A minibinder against uracil-DNA glycosylase from Thermodesulfitimonas autotrophica

The binder covered a helical stretch of the target and the loops beside it, a surface where nonpolar and aromatic side chains lay among charged ones. The target was a uracil-DNA glycosylase from Thermodesulfitimonas autotrophica, possibly a single domain of it, and the binder had 86 residues. All structures and outcomes here were computed rather than measured, with each verdict on binding drawn from a predicted interface score.

Target sequence: MATCEFYEKCPIYNRFKTEMLKNIYIRQYCSGDFTKCQRYQIRQKTGKPAPEDLLPDGKTLSKFHG

Starting binder: PKKIFELKLFINGKDLRIVLEIEGGRARLTIFLGDKVEVYEVNSVEEFEDRIAKYVMAMSSEQLVEVMDWLEDVEDALKEAFGLSN

At the start, the binder's first helix lay against target Met20, Ile24, Tyr25 and Arg27. Its second helix also met Met20 and reached target Lys17, Leu21 and His65, while the turn between them hydrogen-bonded to target Lys59. Each mutant was compared with the reference, the best design up to that point, initially the starting binder. Replaced residues always belonged to the binder.

1. Methionine in place of Glu46, valine in place of Ile52 and isoleucine in place of Leu64 scored about level with the reference. Met46 and the shorter Val52 only grazed their former partners, target Arg27 and Ile24. Ile64 moved from target Lys59 to Leu61, and binder Leu71 gained target Leu21, perhaps offsetting the losses. The reference stood.

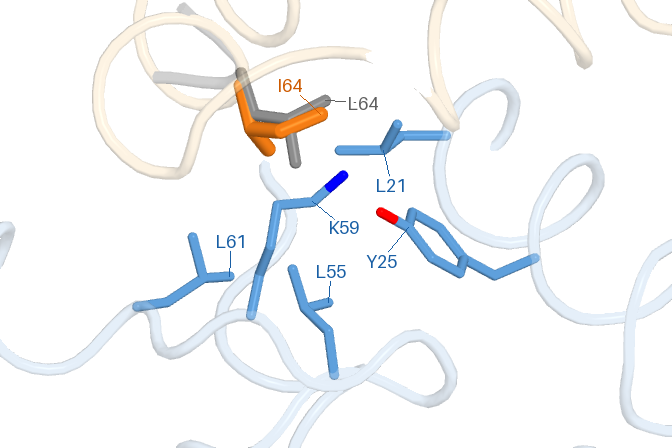
Isoleucine (orange) in place of binder Leu64 (gray), with target residues in blue, including Leu21, Lys59 and Leu61. Each close-up shows one of several predicted models, with close polar atoms joined by dashes; the text counts only contacts that most of the models share.

2. With arginine in place of Glu49, tyrosine in place of Leu64 and threonine in place of Val65, the score was little changed, and the reference was kept. Arg49 gave up a hydrogen bond to target Asn23 and turned a salt bridge with target Arg27 into a meeting of like charges. Thr65 left target His65. The large Tyr64 ring, however, reached target Phe16, Leu21, Leu55 and Leu61, which may have compensated.

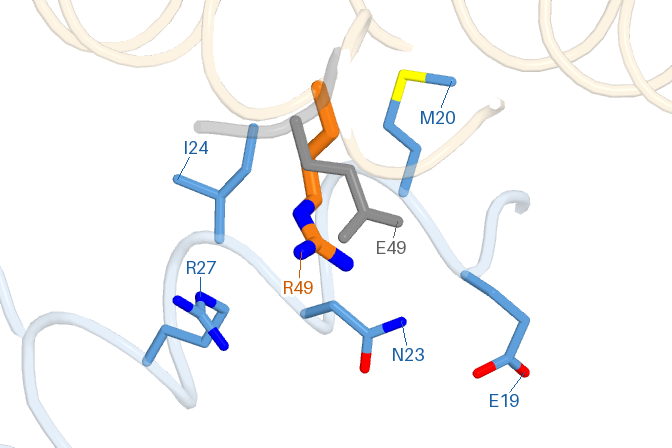
Arginine in place of binder Glu49, near target Met20, Asn23, Ile24 and Arg27.

3. A mutant with serine in place of Glu47, phenylalanine in place of Met57 and methionine in place of Glu72 scored above the reference and succeeded it. Phe57 retained the methionine's contacts with target Tyr25 and Gln28 and added Ile24 and Tyr29, a setting suited to an aromatic ring. Met72 rested against target Lys17, which the glutamate had only brushed, while position 47 stayed off the interface. Broader nonpolar contact probably helped, though no replacement was tested alone.

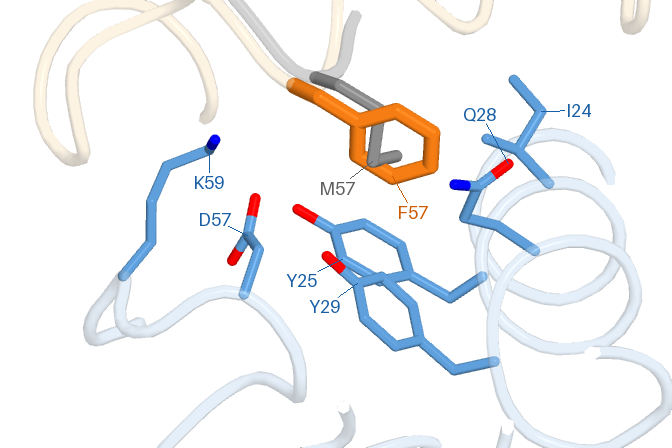
Phenylalanine in place of binder Met57, among target Ile24, Tyr25, Gln28 and Tyr29.

4. Arginine in place of Glu46 and leucine in place of Val67 scored above the reference, and both were carried forward. The contacts explained this poorly. Arg46 put a positive charge beside target Arg27, binder Asp50 lost its salt bridge there, and Leu67 scarcely reached target Leu21. New contacts from binder Leu64 to target Tyr25 and binder Leu71 to target Thr18 suggested that the second helix had settled more favorably.

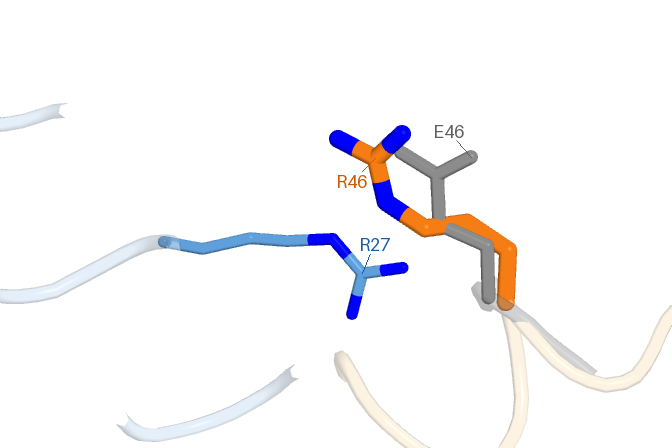
Arginine in place of binder Glu46, beside target Arg27.

5. Asparagine in place of Asp15 and serine in place of Asp76 scored much the same as the reference and were not adopted. Neither position had a consistent partner on the target before or after, so removing these two negative charges apparently mattered little.

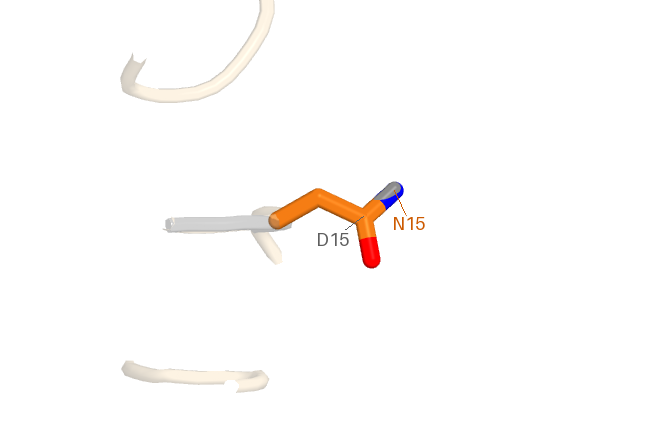
Asparagine in place of binder Asp15, with no target residue close enough to draw.

6. Aspartate in place of Glu49, methionine in place of Val65 and threonine in place of Val74 scored below the reference. Asp49 preserved the salt bridge to target Arg27, but Met65 left target His65, and the more polar Thr74 no longer met target Met20. Binder Phe57 also lost its backbone hydrogen bond to target Lys59. Thinner contact along the second helix was one plausible cause.

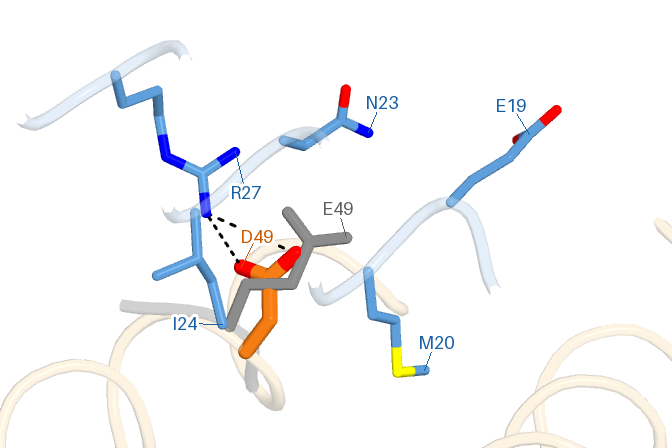
Aspartate in place of binder Glu49, near target Met20, Ile24 and Arg27.

7. The mutant bearing alanine in place of Val56, alanine in place of Asp69 and glutamate in place of Leu78 scored far below the reference. It could not be placed reliably on the target, so only the old contacts offered clues. Val56 had nestled against target Leu21, Ile24 and Tyr25, Asp69 had formed a salt bridge with target Lys17, and Leu78 had touched target Met20. Losing nonpolar bulk, losing the ion pair or adding a charge beside methionine could each have contributed.

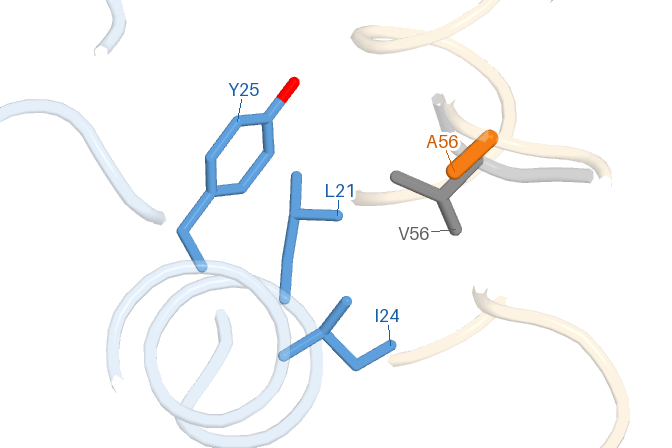
Alanine in place of binder Val56, laid onto the reference pose near target Leu21, Ile24 and Tyr25.

8. Aspartate in place of Glu49, phenylalanine in place of Met59 and arginine in place of Leu64 scored below the reference. Asp49 again kept its contacts, but Phe59 lost the backbone hydrogen bond to target Lys59. Arg64 gained a hydrogen bond to target Tyr25 and a salt bridge with target Asp57, yet left target Leu21 and brought its charge near target Lys59. Binder Val56 also lost target Leu21, Ile24 and Tyr25. The new polar bonds seemed not to repay the lost packing.

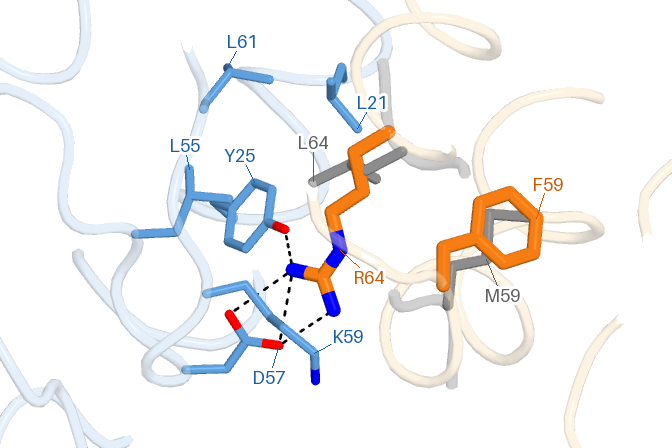
Arginine in place of binder Leu64 and phenylalanine in place of Met59, near target Leu21, Tyr25, Asp57 and Lys59.

9. Proline in place of Arg46 together with glycine in place of Glu75 scored below the reference. Pro46 hardly reached target Arg27. Gly75 lost the glutamate's hydrogen bond to the backbone of target Glu19 and most of its contact with target Met20, which binder Val74 also left. Both new residues tend to destabilize helices, a possible further cost.

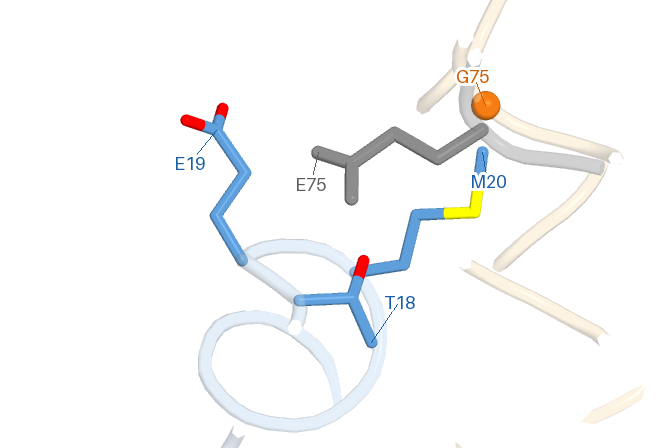
Glycine in place of binder Glu75, near target Thr18, Glu19 and Met20.

10. Threonine in place of Glu41 and proline in place of Asp73 scored on a par with the reference, which remained. Neither position engaged the target in either design. Binder Leu71 slipped from target Thr18 and binder Val74 from target Met20, so these contacts appeared dispensable here, and even a helical proline was tolerated.

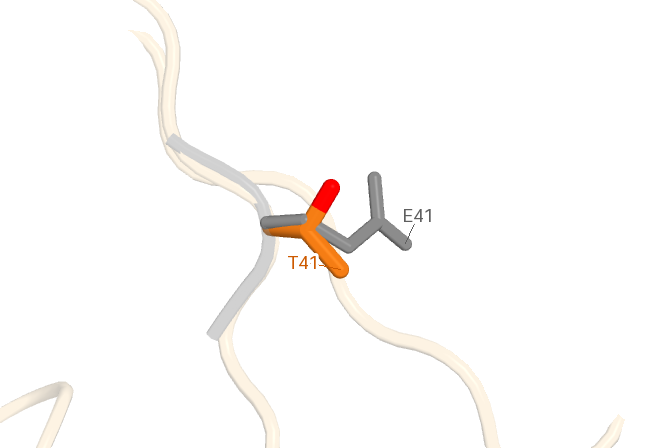
Threonine in place of binder Glu41, with no target residue within drawing range.

11. With tyrosine in place of Phe48, isoleucine in place of Leu71 and arginine in place of Met72, the mutant scored below the reference. All three kept their partners: Tyr48 and Ile71 met target Met20, Ile71 added target Leu21, and Arg72 lay along target Lys17. Binder Val45 left Met20, however, and binder Arg46 left target Arg27. A hydroxyl beside methionine or a positive charge beside lysine may have been unfavorable, but the contacts did not settle it.

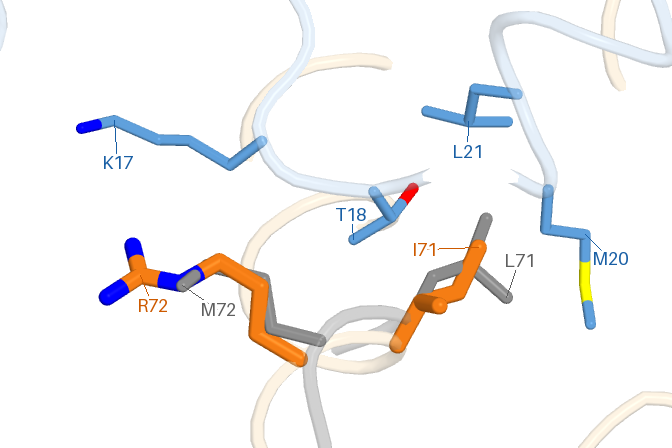
Isoleucine in place of binder Leu71 and arginine in place of Met72, near target Lys17, Thr18, Met20 and Leu21.

12. Glutamine in place of Met59, methionine in place of Leu71 and phenylalanine in place of Glu75 scored far below the reference, and no dependable binding mode emerged. Met59 had bonded through its backbone to target Lys59, while Leu71 and Glu75 had both touched target Met20. Like glycine earlier, phenylalanine could not reproduce the glutamate's hydrogen bond to the backbone of target Glu19, and its bulk may also have crowded the site.

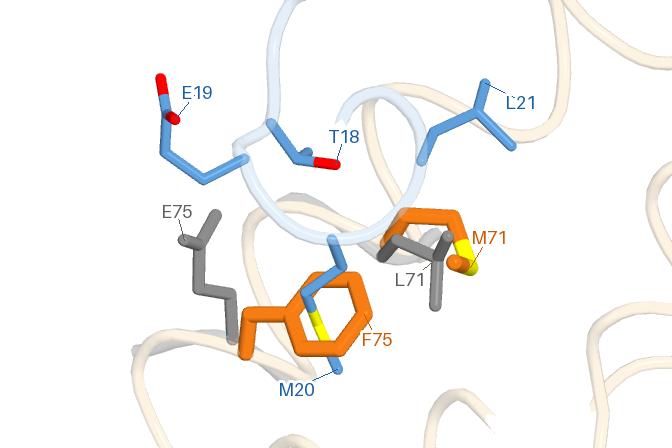
Phenylalanine in place of binder Glu75 and methionine in place of Leu71, laid onto the reference pose near target Thr18, Glu19, Met20 and Leu21.

13. Glutamate in place of Arg46, methionine in place of Phe57 and glutamate in place of Met72, all returns to starting residues, scored below the reference. Met57 lost target Ile24 and Tyr29, and binder Val56 and Leu64 drew away from target Leu21. Glu46 only grazed target Arg27, while Glu72 still met target Lys17. Binder Glu49 regained its hydrogen bond to target Asn23 and binder Asp50 its salt bridge to Arg27, suggesting again that polar bonds did not make up for lost packing.

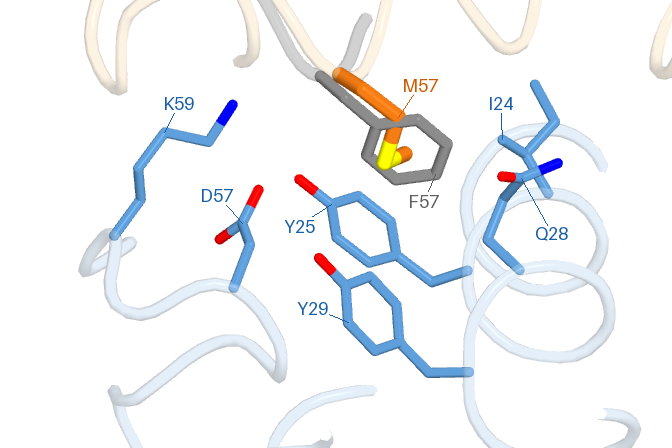
Methionine in place of binder Phe57, among target Ile24, Tyr25, Gln28 and Tyr29.

14. Proline in place of Ile52, histidine in place of Phe57 and isoleucine in place of Leu64 scored below the reference. Pro52 abandoned target Ile24 and probably strained the first helix. The more polar His57 lost target Ile24, Tyr25, Gln28 and Tyr29, and Ile64 retained only target Lys59. Because Ile64 had been tolerated in the first mutant, the other two replacements were the likelier causes.

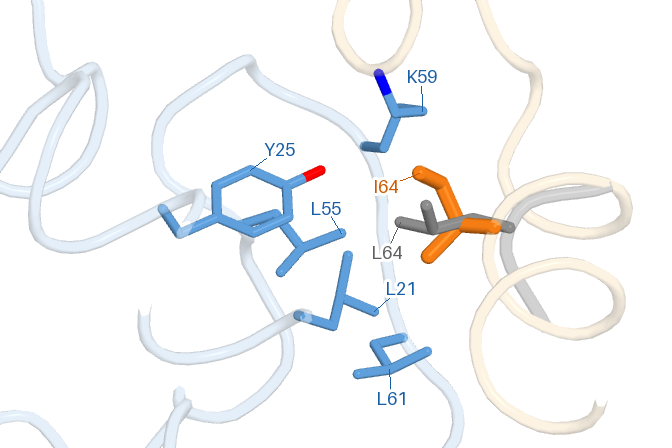
Isoleucine in place of binder Leu64, near target Leu21, Tyr25 and Lys59.

15. Aspartate in place of Glu80, proline in place of Ser85 and glutamine in place of Asn86 scored above the reference, and this mutant became the new one. All three lay toward the binder's C terminus, with no lasting target contact before or after. The contacts therefore did not explain the gain.

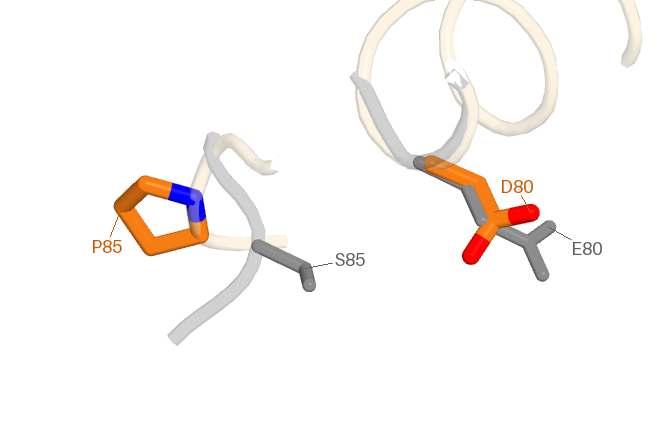
Aspartate in place of binder Glu80 and proline in place of Ser85, with no target residue near enough to show.

16. Asparagine in place of Phe48, alanine in place of Val56 and methionine in place of Leu78 scored far below the reference, leaving the pose uncertain. Phe48 and Leu78 had lain against target Met20, and Val56 against target Leu21, Ile24 and Tyr25. Alanine at 56 had now accompanied two large drops, but Leu78 was replaced both times, and here an aromatic ring was lost too, so no single cause could be assigned.

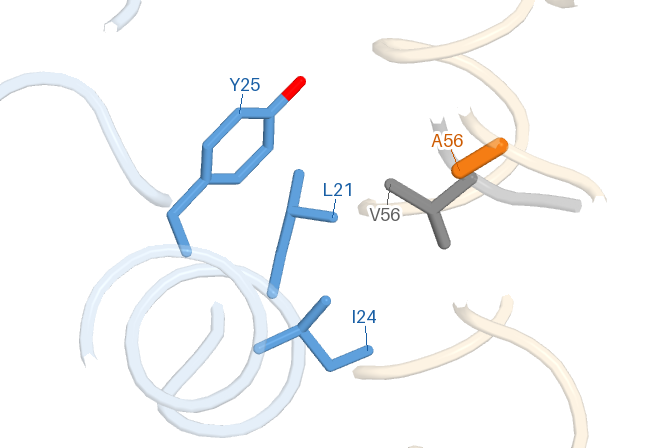
Alanine in place of binder Val56, superimposed on the reference pose beside target Leu21, Ile24 and Tyr25.

17. Serine in place of Pro1, asparagine in place of Asp15 and isoleucine in place of Met68 scored above the reference and were retained. Only position 68 touched the target: isoleucine kept target Leu21 and Leu61, released Phe16 and Lys17, and gained Gly66. Binder Glu49 recovered its hydrogen bond to target Asn23, although binder Phe57 lost its backbone bond to target Lys59. The branched side chain may have fitted better, but its effect was not isolated.

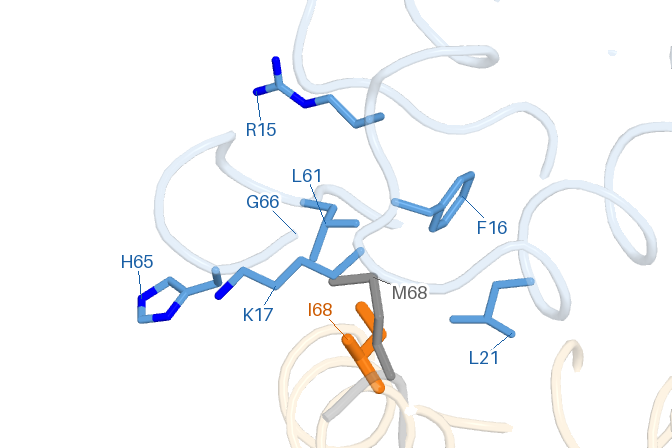
Isoleucine in place of binder Met68, near target Phe16, Lys17, Leu21, Leu61 and Gly66.

This last mutant was the best overall, combining the replacements of mutants 3, 4, 15 and 17. It scored far above the starting binder, with a confidently predicted interface.

Final binder: SKKIFELKLFINGKNLRIVLEIEGGRARLTIFLGDKVEVYEVNSVRSFEDRIAKYVFAMSSEQLVELIDWLMDVEDALKDAFGLPQ

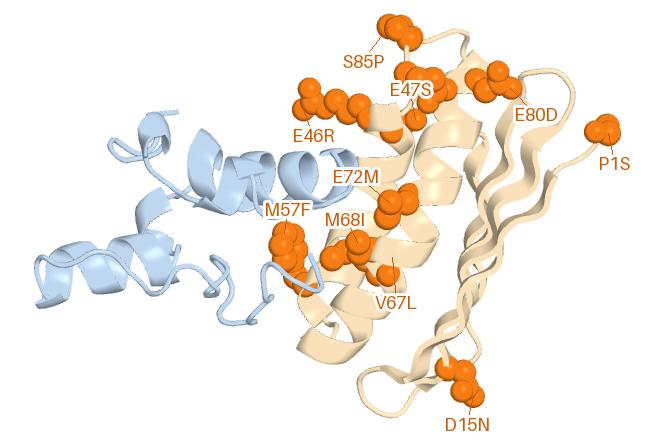
The final complex, with the target pale blue, the binder pale orange and side chains that differ from the start as orange spheres.

The predictions favored a largely nonpolar interface centered on target Met20, Leu21 and Ile24. Binder Val45, Phe48, Leu71 and Val74 surrounded Met20, Ile52 and Val56 covered Ile24, and Leu64 and Ile68 met Leu21. At binder position 57, the better designs had a nonpolar aromatic ring reaching target Tyr25 and Tyr29, and at 72 a methionine alongside target Lys17. The favored polar anchors were binder Glu75, bonded to target Thr18 and the Glu19 backbone, and the backbones of binder Val56 and Met59, bonded to target Lys59. Binder Glu49 paired with target Arg27, though charge matching there seemed secondary.

With the caution that replacements always came in groups, the predictions argued against shrinking binder Val56, placing polar side chains at 48 or 57, putting arginine at 64 or 72, introducing proline into the first helix, and replacing Met59, Glu75 or Leu78. Above all, they favored keeping the nonpolar packing over trading it for extra polar bonds.